Designing an antibody Fv against a lipocalin-like protein

The target, a lipocalin-like domain-containing protein from Pseudomonadota: MSANLFTGTWRIVWMSAWDQDYVDMEVPGHVTFETARSGRFQFGLVQGQMDCRRQGRRVDFTWEGADEGDEMSGRGIAEIVDGELHGHLYIHLGDYSAFRAVRRSVATDKDGTGL

The starting Fv, numbered sequentially along each chain: VH: QVQLVQSGAEVKKPGSSVKVSCKASGGKFAGSMISWVRQAPGQGLEYLGYIIVYKGSTRYNQKFKGRVTITADKSTSTAYMELSSLRSEDTAVYYCARDKPANPSGRGPPYWGQGTMVTVSS VL: DVVMTQSPLSLPVTLGQPASISCRSSQSLVDRYGYNVLYWFQQRPGQSPRRLIYKDFNLASGVPDRFSGSGSGTDFTLKISRVEAEDVGVYYCMQGLQYPVTFGQGTKLEIK

Here is the predicted structure of the unmutated complex.
């Protein structure tokens, strides 16, 4: 496995559809890219596993997961803009949100929000 | 499995107040939007208002503004609705209902309490 | 307030036959994403309301697929393809786009 521009954990700092208190309600909201093709996220009670397609500084993904046990799926896109992750998350037949996230390092994780 | 259990039936005099409780089990209470809806005998459903638990924010139907107060206690996973200055026309079954706070879809609650009959009579 | 108008208010149906309930709103229920923010609830005698159809005609979990919703904008329909004895009750449409949330008057479904 090789690292890419997206690999690692990104801390969600804003969503258009939900305030930060909800985003961080259960765990600090995050998007994690594990490999070039896989990742996961959680904000509030929404959790998903991503199937990713990378193209340069952009990633397109589909996802499946749950909102507190209610099965959900959807799609999204994300792009790295000035070192930040800017994205769009779609819930199939459900809500949409834009989001922004900032990179978390291993050292930052130890000192920061506790992922 | 989400469940909502409401307090028992009440008989009240005009001018008094009633406070109905709604205890939630299952799921994450803090992630709830709790709505209150009433149904007068032989009538349809009428929306009172809601609370978004994690924020503590409320919104009331203007028809009831000044008489209805909705609160939540996270430590007991219980929401409350208090209706003051009771009148005979407030006689109804009062339901709590649970949904999730989502823009804009958090207003179609899948889970309902069993209802609490409130009778207002002299 | 958005007025929700149901018809008919009383619907006698023979077992095994289809049923159709209309709901009209005084304003469009299409949100900025193109979804119809319209819900259907069933209230069986002596019971709490049960959600049947949620936003944009999605069937709720545990609801039989003989129930379906359709429509757009201001005109909506709940259909039951084959009425069964347990379908007796009152059916309500509800709009969730504009505050306050409002319900139709109800349609009482009965078996002839």
């Amino acid at each position: 496995m090789s690292a890419n521009l997206f690999t690692g954990t990104w801390r969600i700092v804003w969503m258009s559809a939900w305030d930060q208190d909800y985003v961080d309600m259960e765990v600090p909201g995050h998007v994690t890219f594990e490999t070039a093709r896989s990742g996961r996220f959680q904000f509030g009670l929404v959790q998903g596993q991503m199937d990713c397609r990378r193209q340069g500084r952009r990633v397109d993904f589909t996802w499946e997961g749950a909102d507190e046990g209610d099965e959900m799926s959807g799609r999204g896109i994300a792009e790295i803009v000035d070192g930040e992750l800017h994205g769009h998350l779609y819930i199939h037949l459900g809500d949409y949100s834009a989001f922004r996230a900032v990179r978390r390092s291993v050292a930052t994780d130890k000192d920061g929000t506790g992922l | 499995q989400v469940q909502l259990v409401q307090s028992g039936a009440e008989v009240k005099k005009p001018g008094s107040s009633v406070k109905v409780s709604c205890k939630a089990s299952g799921g994450k209470f803090a992630g709830s939007m709790i709505s209150w809806v009433r149904q007068a005998p032989g009538q349809g459903l009428e929306y009172l208002g809601y609370i978004i638990v994690y924020k503590g924010s409320t919104r009331y139907n203007q028809k009831f503004k000044g008489r209805v107060t909705i609160t939540a206690d996270k430590s007991t996973s219980t929401a409350y609705m208090e209706l003051s200055s009771l009148r005979s026309e407030d006689t109804a079954v009062y339901y709590c209902a649970r949904d999730k706070p989502a823009n804009p879809s958090g207003r179609g609650p899948p889970y309902w309490g069993q209802g609490t009959m409130v009778t207002v009579s002299s | 307030d958005v007025v929700m108008t149901q018809s008919p208010l009383s619907l006698p149906v023979t077992l095994g036959q289809p049923a159709s309930i209309s709901c009209r709103s005084s304003q469009s229920l299409v949100d900025r994403y193109g979804y119809n923010v319209l819900y259907w609830f069933q209230q069986r005698p002596g019971q709490s309301p049960r959600r049947l159809i949620y936003k944009d005609f999605n069937l709720a979990s545990g609801v039989p697929d003989r129930f379906s919703g359709s429509g757009s904008g201001t005109d909506f329909t709940l259909k039951i393809s084959r009425v069964e004895a347990e379908d007796v009750g009152v059916y309500y449409c509800m709009q969730g786009l504009q505050y306050p949330v409002t319900f139709g008057q109800g349609t009482k479904l009965e078996i002839k």

The target site combined acidic residues (Asp19, Asp21, Glu26, Asp67, Glu68, Asp70, Asp95) with aromatic and aliphatic ones (Trp18, Tyr22, Met25, Leu45, Ile91, Leu93, Tyr96). The starting Fv met the acids with salt bridges from heavy-chain Lys28, Lys55, Arg98 and Lys100 and light-chain Lys55. Each mutant was compared with the best design so far, called the reference. All structures and effects on affinity described here were computed, not measured.

1. Heavy-chain Y54W/A102G decreased predicted affinity. In CDR-H2, Tyr54 had hydrogen-bonded to target Asp19 and rested against target Asp21 and Tyr22, while Ala102 in CDR-H3 had grazed target Trp18. Tryptophan lacks the hydroxyl and glycine loosens a loop, so either could have been costly, but the mutant could not be placed reliably on the target.

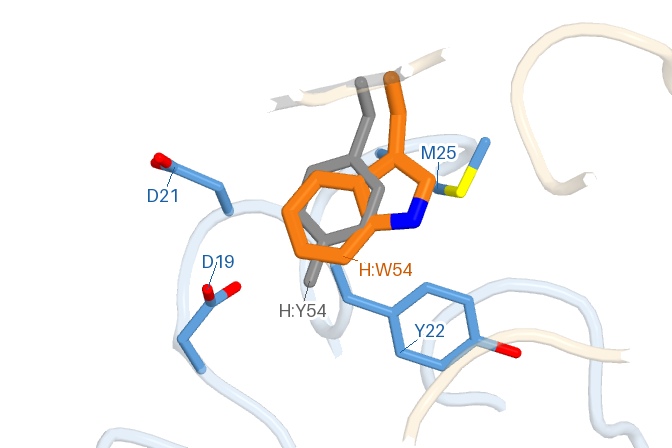
Heavy-chain Y54W, with the old side chain in gray, the new one in orange, and target Asp19, Asp21, Tyr22 and Met25 in blue. In every panel, a dashed line is a polar contact in that particular model; the text counts only contacts that most of the models share.

2. With heavy-chain K100R/P101Q, predicted affinity decreased. Lys100 in CDR-H3 had formed salt bridges with target Asp67, Glu68 and Asp70. Its neighbour Pro101 had lain against target Tyr22 and made a backbone hydrogen bond to target Trp18. The new arrangement was uncertain: arginine may have fitted the acidic cluster poorly despite its charge, or polar glutamine may have suited the aromatic surface less.

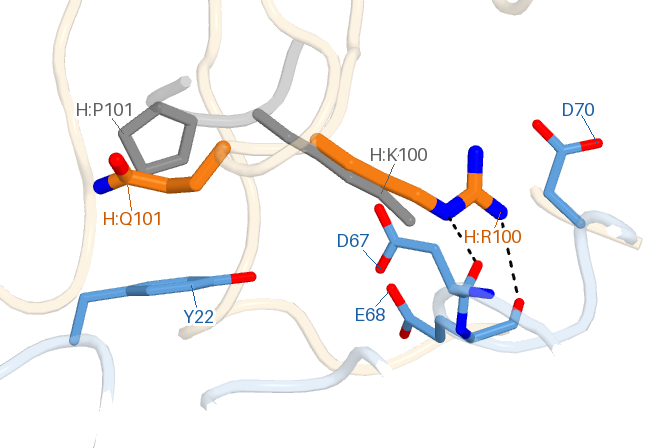
Heavy-chain K100R/P101Q with target Tyr22, Asp67, Glu68 and Asp70.

3. Heavy-chain Y54R with light-chain Y35F produced a large decrease in predicted affinity. Arginine might have paired with target Asp19, but it replaced the ring that had met target Tyr22. Tyr35 in CDR-L1 had only brushed target Leu93 and Gly94. Without a dependable model of the complex, neither substitution could be singled out.

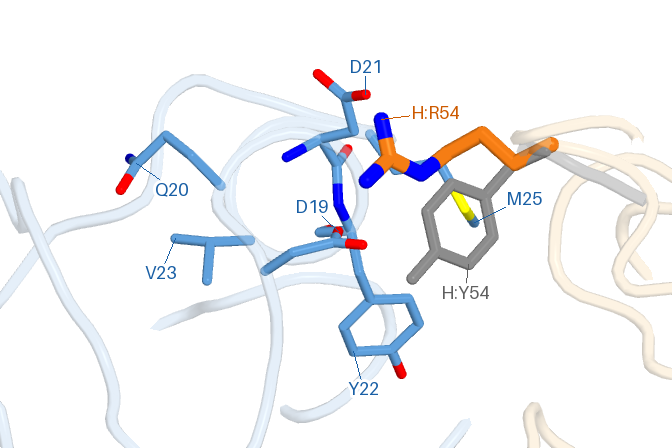
Heavy-chain Y54R laid onto the reference pose, near target Asp19, Asp21, Tyr22 and Met25.

4. For heavy-chain Y54H with light-chain Y33G, predicted affinity decreased. The shorter histidine may not have reached target Asp19, and glycine removed the CDR-L1 ring that had leaned on target Tyr96. Both explanations rested on the old contacts, since the new ones were unresolved.

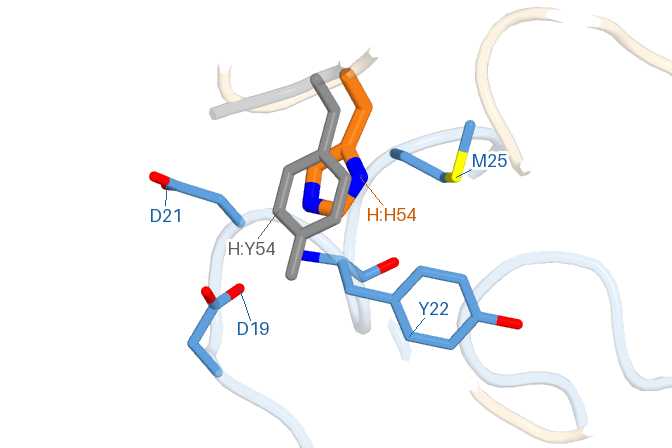
Heavy-chain Y54H beside target Asp19, Asp21, Tyr22 and Met25.

5. Heavy-chain K100H/N103H led to a decrease in predicted affinity. Histidine is mostly uncharged at neutral pH, so it probably could not replace the lysine's salt bridges to the target's acidic cluster. Heavy-chain Asn103 had made only marginal contact with target Trp18 and Asp95. No trustworthy binding geometry emerged.

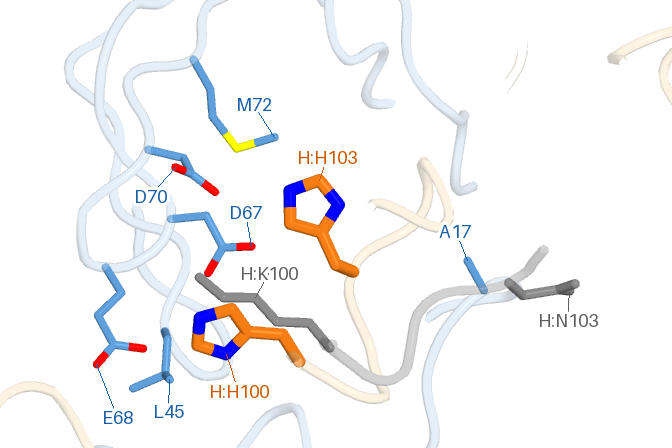
Heavy-chain K100H/N103H with target Asp67, Glu68, Asp70 and Met72.

6. Combining heavy-chain Y54M with light-chain Y35N decreased predicted affinity. Methionine offered a hydrophobic surface but no hydrogen-bond donor for target Asp19, and asparagine removed a ring near target Leu93. Either loss was a plausible cause, though the mutant's position on the target remained uncertain.

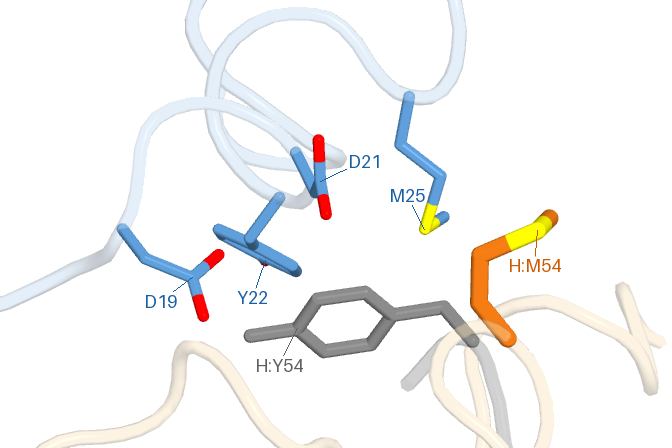
Heavy-chain Y54M superimposed on the reference pose, with target Asp19, Asp21, Tyr22 and Met25.

7. Heavy-chain P101V/S105L produced a large increase in predicted affinity. Valine kept the contact with target Tyr22, though this model lacked the backbone hydrogen bond to target Trp18. Leucine gave up the serine's hydrogen bond to target Asp95 and found no lasting partner. These contacts did not explain the gain; one possibility was that CDR-H3 settled into a more suitable shape. Both substitutions were carried into the new reference.

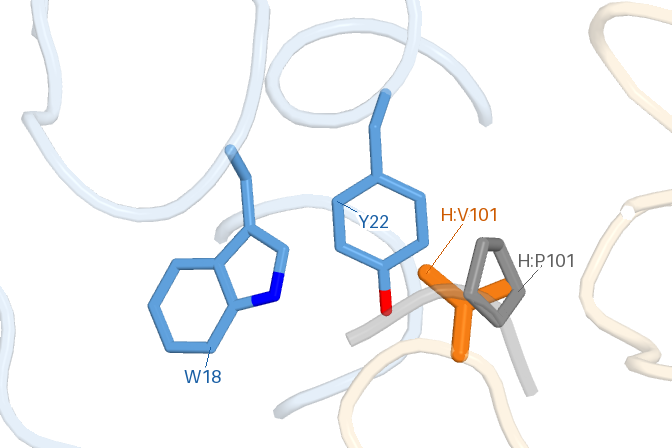
Heavy-chain P101V beside target Trp18 and Tyr22.

8. With light-chain Y33F/F57S, predicted affinity increased. Phenylalanine lay against target Tyr96 as tyrosine had, suggesting that the ring sufficed without its hydroxyl. Position 57 in CDR-L2 had no persistent target contact before or after. Elsewhere, heavy-chain Lys100 recovered its salt bridge to target Glu68. The two contributions could not be separated, and this mutant became the reference.

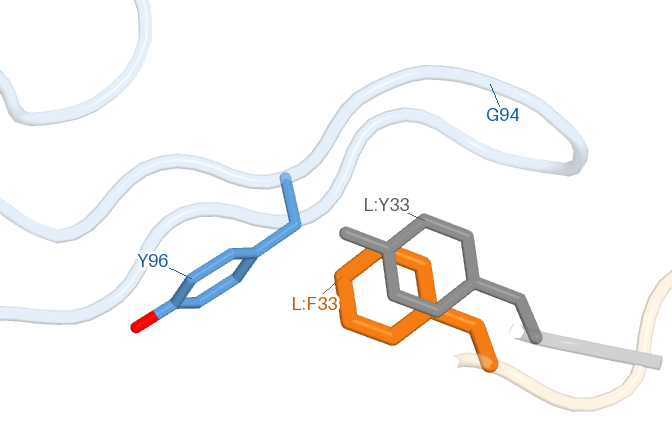
Light-chain Y33F beside target Gly94 and Tyr96.

9. Heavy-chain Y54R/A102L sharply decreased predicted affinity. In the reference, heavy-chain Tyr54 hydrogen-bonded to target Asp19 and lay across target Asp21, Tyr22 and Met25, while heavy-chain Ala102 now nestled against target Trp18 and Tyr22. Leucine may have crowded that space, and arginine again replaced a well-connected ring, but no reliable complex was obtained.

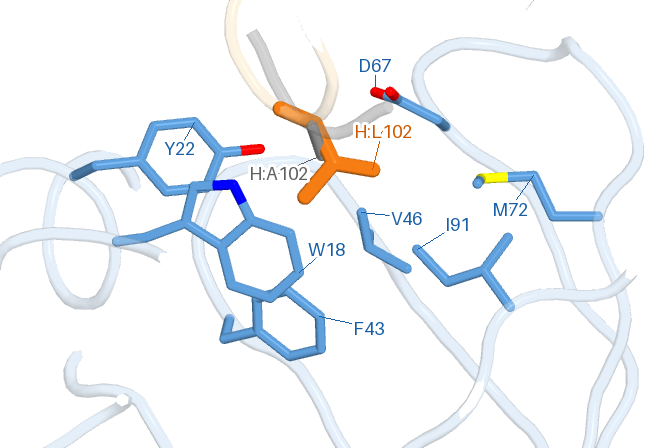
Heavy-chain A102L among target Trp18, Tyr22, Phe43, Val46 and Ile91.

10. Heavy-chain K28L with light-chain Y35F gave a large decrease in predicted affinity. In CDR-H1, leucine preserved the contact with target Leu45 and the backbone hydrogen bond to target Glu68, but it replaced the salt bridge to target Glu26 with simple packing. Light-chain Phe35 still met target Leu93. The lost charge was the more visible explanation, although Y35F had now appeared in two large decreases.

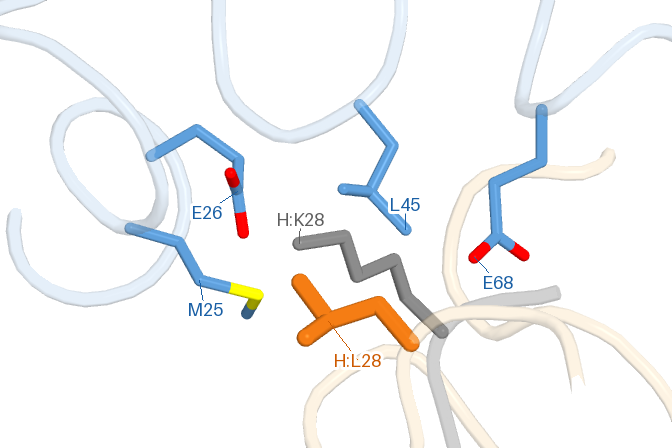
Heavy-chain K28L with target Met25, Glu26, Leu45 and Glu68.

11. After heavy-chain A102M/N103L, predicted affinity decreased greatly. Methionine lost the alanine's packing against target Trp18 and Tyr22 and merely skimmed target Asp67. Heavy-chain Asn103 had by now been touching target Ile91 and Gly94 and hydrogen-bonding with target Asp95, whereas leucine only grazed target Trp18 and Asp95. Heavy-chain Lys100 also lost its salt bridge to target Glu68, and heavy-chain Tyr111 its hydrogen bond to target Asp70, suggesting a disturbance across CDR-H3.

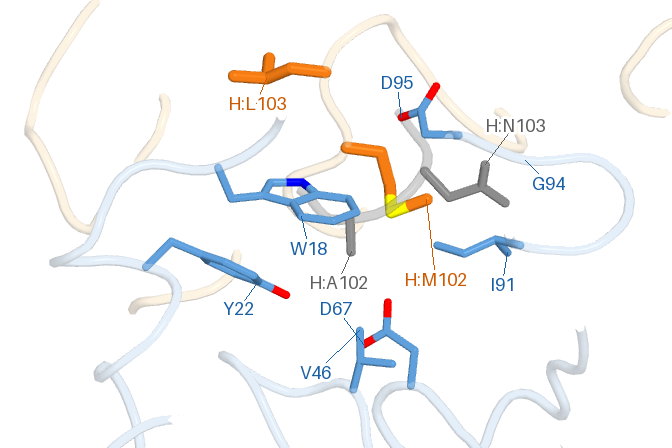
Heavy-chain A102M/N103L with target Trp18, Tyr22, Asp67, Ile91 and Asp95.

12. Heavy-chain A30L with light-chain N58A decreased predicted affinity. Leucine turned a faint CDR-H1 contact with target Met25 into real packing, while alanine lost the CDR-L2 contact with target Leu93. The links from heavy-chain Lys100 to target Glu68, heavy-chain Tyr111 to target Asp70, and light-chain Lys55 to the backbone of target Leu93 also disappeared. These losses apparently outweighed the added hydrophobic contact.

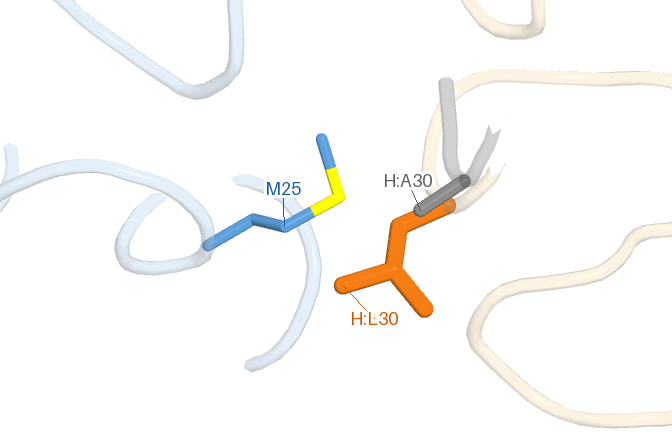
Heavy-chain A30L beside target Met25.

13. For heavy-chain N103L with light-chain R32M, the result was a decrease in predicted affinity. Leucine traded the asparagine's contacts, including its hydrogen bonds with target Asp95, for packing against target Met72. Methionine lost the arginine's slight contact with target Tyr96. Heavy-chain Pro104 settled against target Asp95, but light-chain Lys55 lost its hydrogen bond to target Leu93. Both N103L mutants thus hinted that the polar contacts mattered, though neither isolated them.

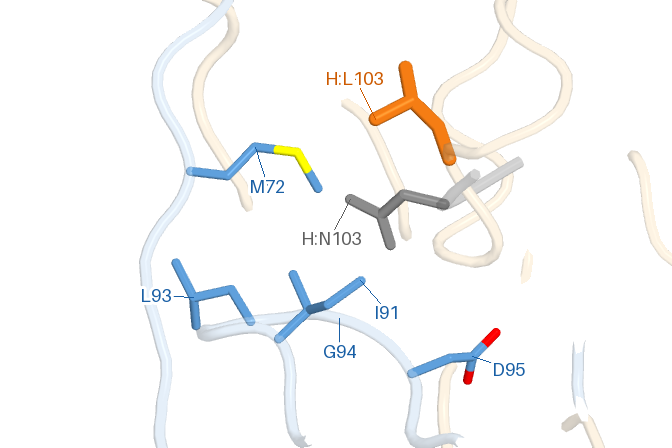
Heavy-chain N103L among target Met72, Ile91, Leu93, Gly94 and Asp95.

14. Heavy-chain M33A/P104L increased predicted affinity. Position 33 in CDR-H1 did not consistently reach the target with either side chain, and leucine brushed target Asp95 just as proline had. The contacts left the gain unexplained, although an effect on loop shape was conceivable. Both substitutions entered the reference.

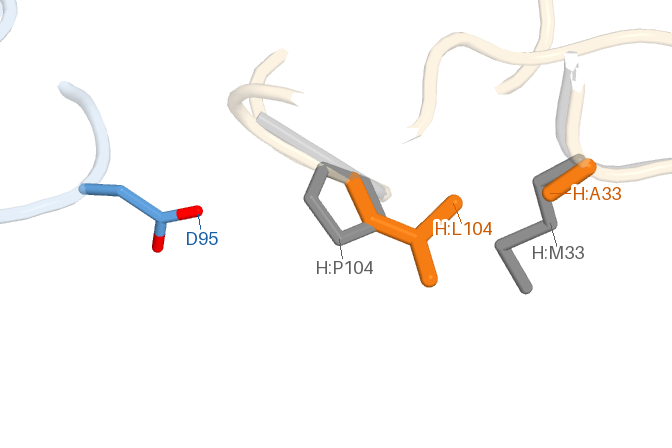
Heavy-chain M33A/P104L with target Asp95.

15. Heavy-chain P109L with light-chain N58A left predicted affinity about unchanged. Neither residue at heavy-chain position 109 engaged the target steadily, and alanine kept only a glancing contact with target Leu93. Heavy-chain Asn103 gained packing against target Gly94, while light-chain Lys55 lost its hydrogen bond to target Leu93. These changes may have offset each other, and the reference was retained.

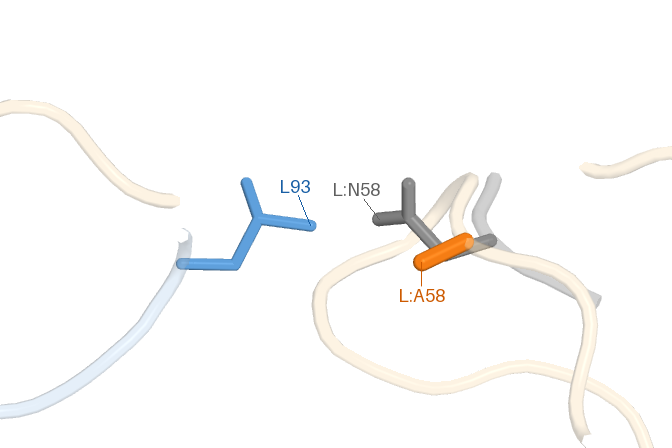
Light-chain N58A beside target Leu93.

The best design was mutant 14, which carried heavy-chain M33A/P101V/P104L/S105L and light-chain Y33F/F57S. Its interface was modelled with confidence, and its predicted affinity showed a large increase over the start.

Its sequence: VH: QVQLVQSGAEVKKPGSSVKVSCKASGGKFAGSAISWVRQAPGQGLEYLGYIIVYKGSTRYNQKFKGRVTITADKSTSTAYMELSSLRSEDTAVYYCARDKVANLLGRGPPYWGQGTMVTVSS VL: DVVMTQSPLSLPVTLGQPASISCRSSQSLVDRFGYNVLYWFQQRPGQSPRRLIYKDSNLASGVPDRFSGSGSGTDFTLKISRVEAEDVGVYYCMQGLQYPVTFGQGTKLEIK

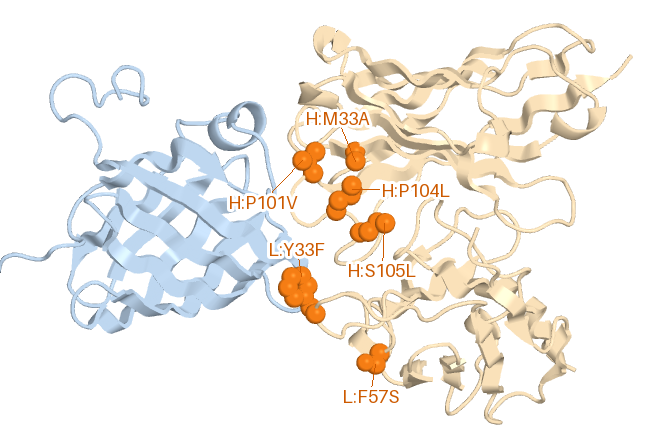
The final complex, with the target in pale blue, the Fv in pale orange, and side chains that differ from the start as orange spheres.

Against this target, the predictions favored lysines facing the acids: heavy-chain Lys28 at target Glu26, heavy-chain Lys55 at target Asp19, and heavy-chain Lys100 at target Asp67 and Asp70. They also favored heavy-chain Tyr54, which both hydrogen-bonded to target Asp19 and packed around target Tyr22. In CDR-H3, the preferred design set compact Val101 and Ala102 against target Trp18 and Tyr22, with polar Asn103 and Tyr111 hydrogen-bonding to target Asp95 and Asp70, respectively. Light-chain Phe33 supplied a ring for target Tyr96, while light-chain Tyr35, Lys55 and the apparently more replaceable Asn58 met target Leu93.

The predictions disfavored mutants that replaced heavy-chain Lys28, Tyr54, Lys100 or Asn103, changed the size of heavy-chain Ala102, altered light-chain Tyr35 or removed the ring at light-chain position 33. They favored mutants with aliphatic residues in place of heavy-chain Pro101 and Pro104, even without new contacts at those positions. Because every mutant carried two substitutions, each of these single-position preferences remained an inference.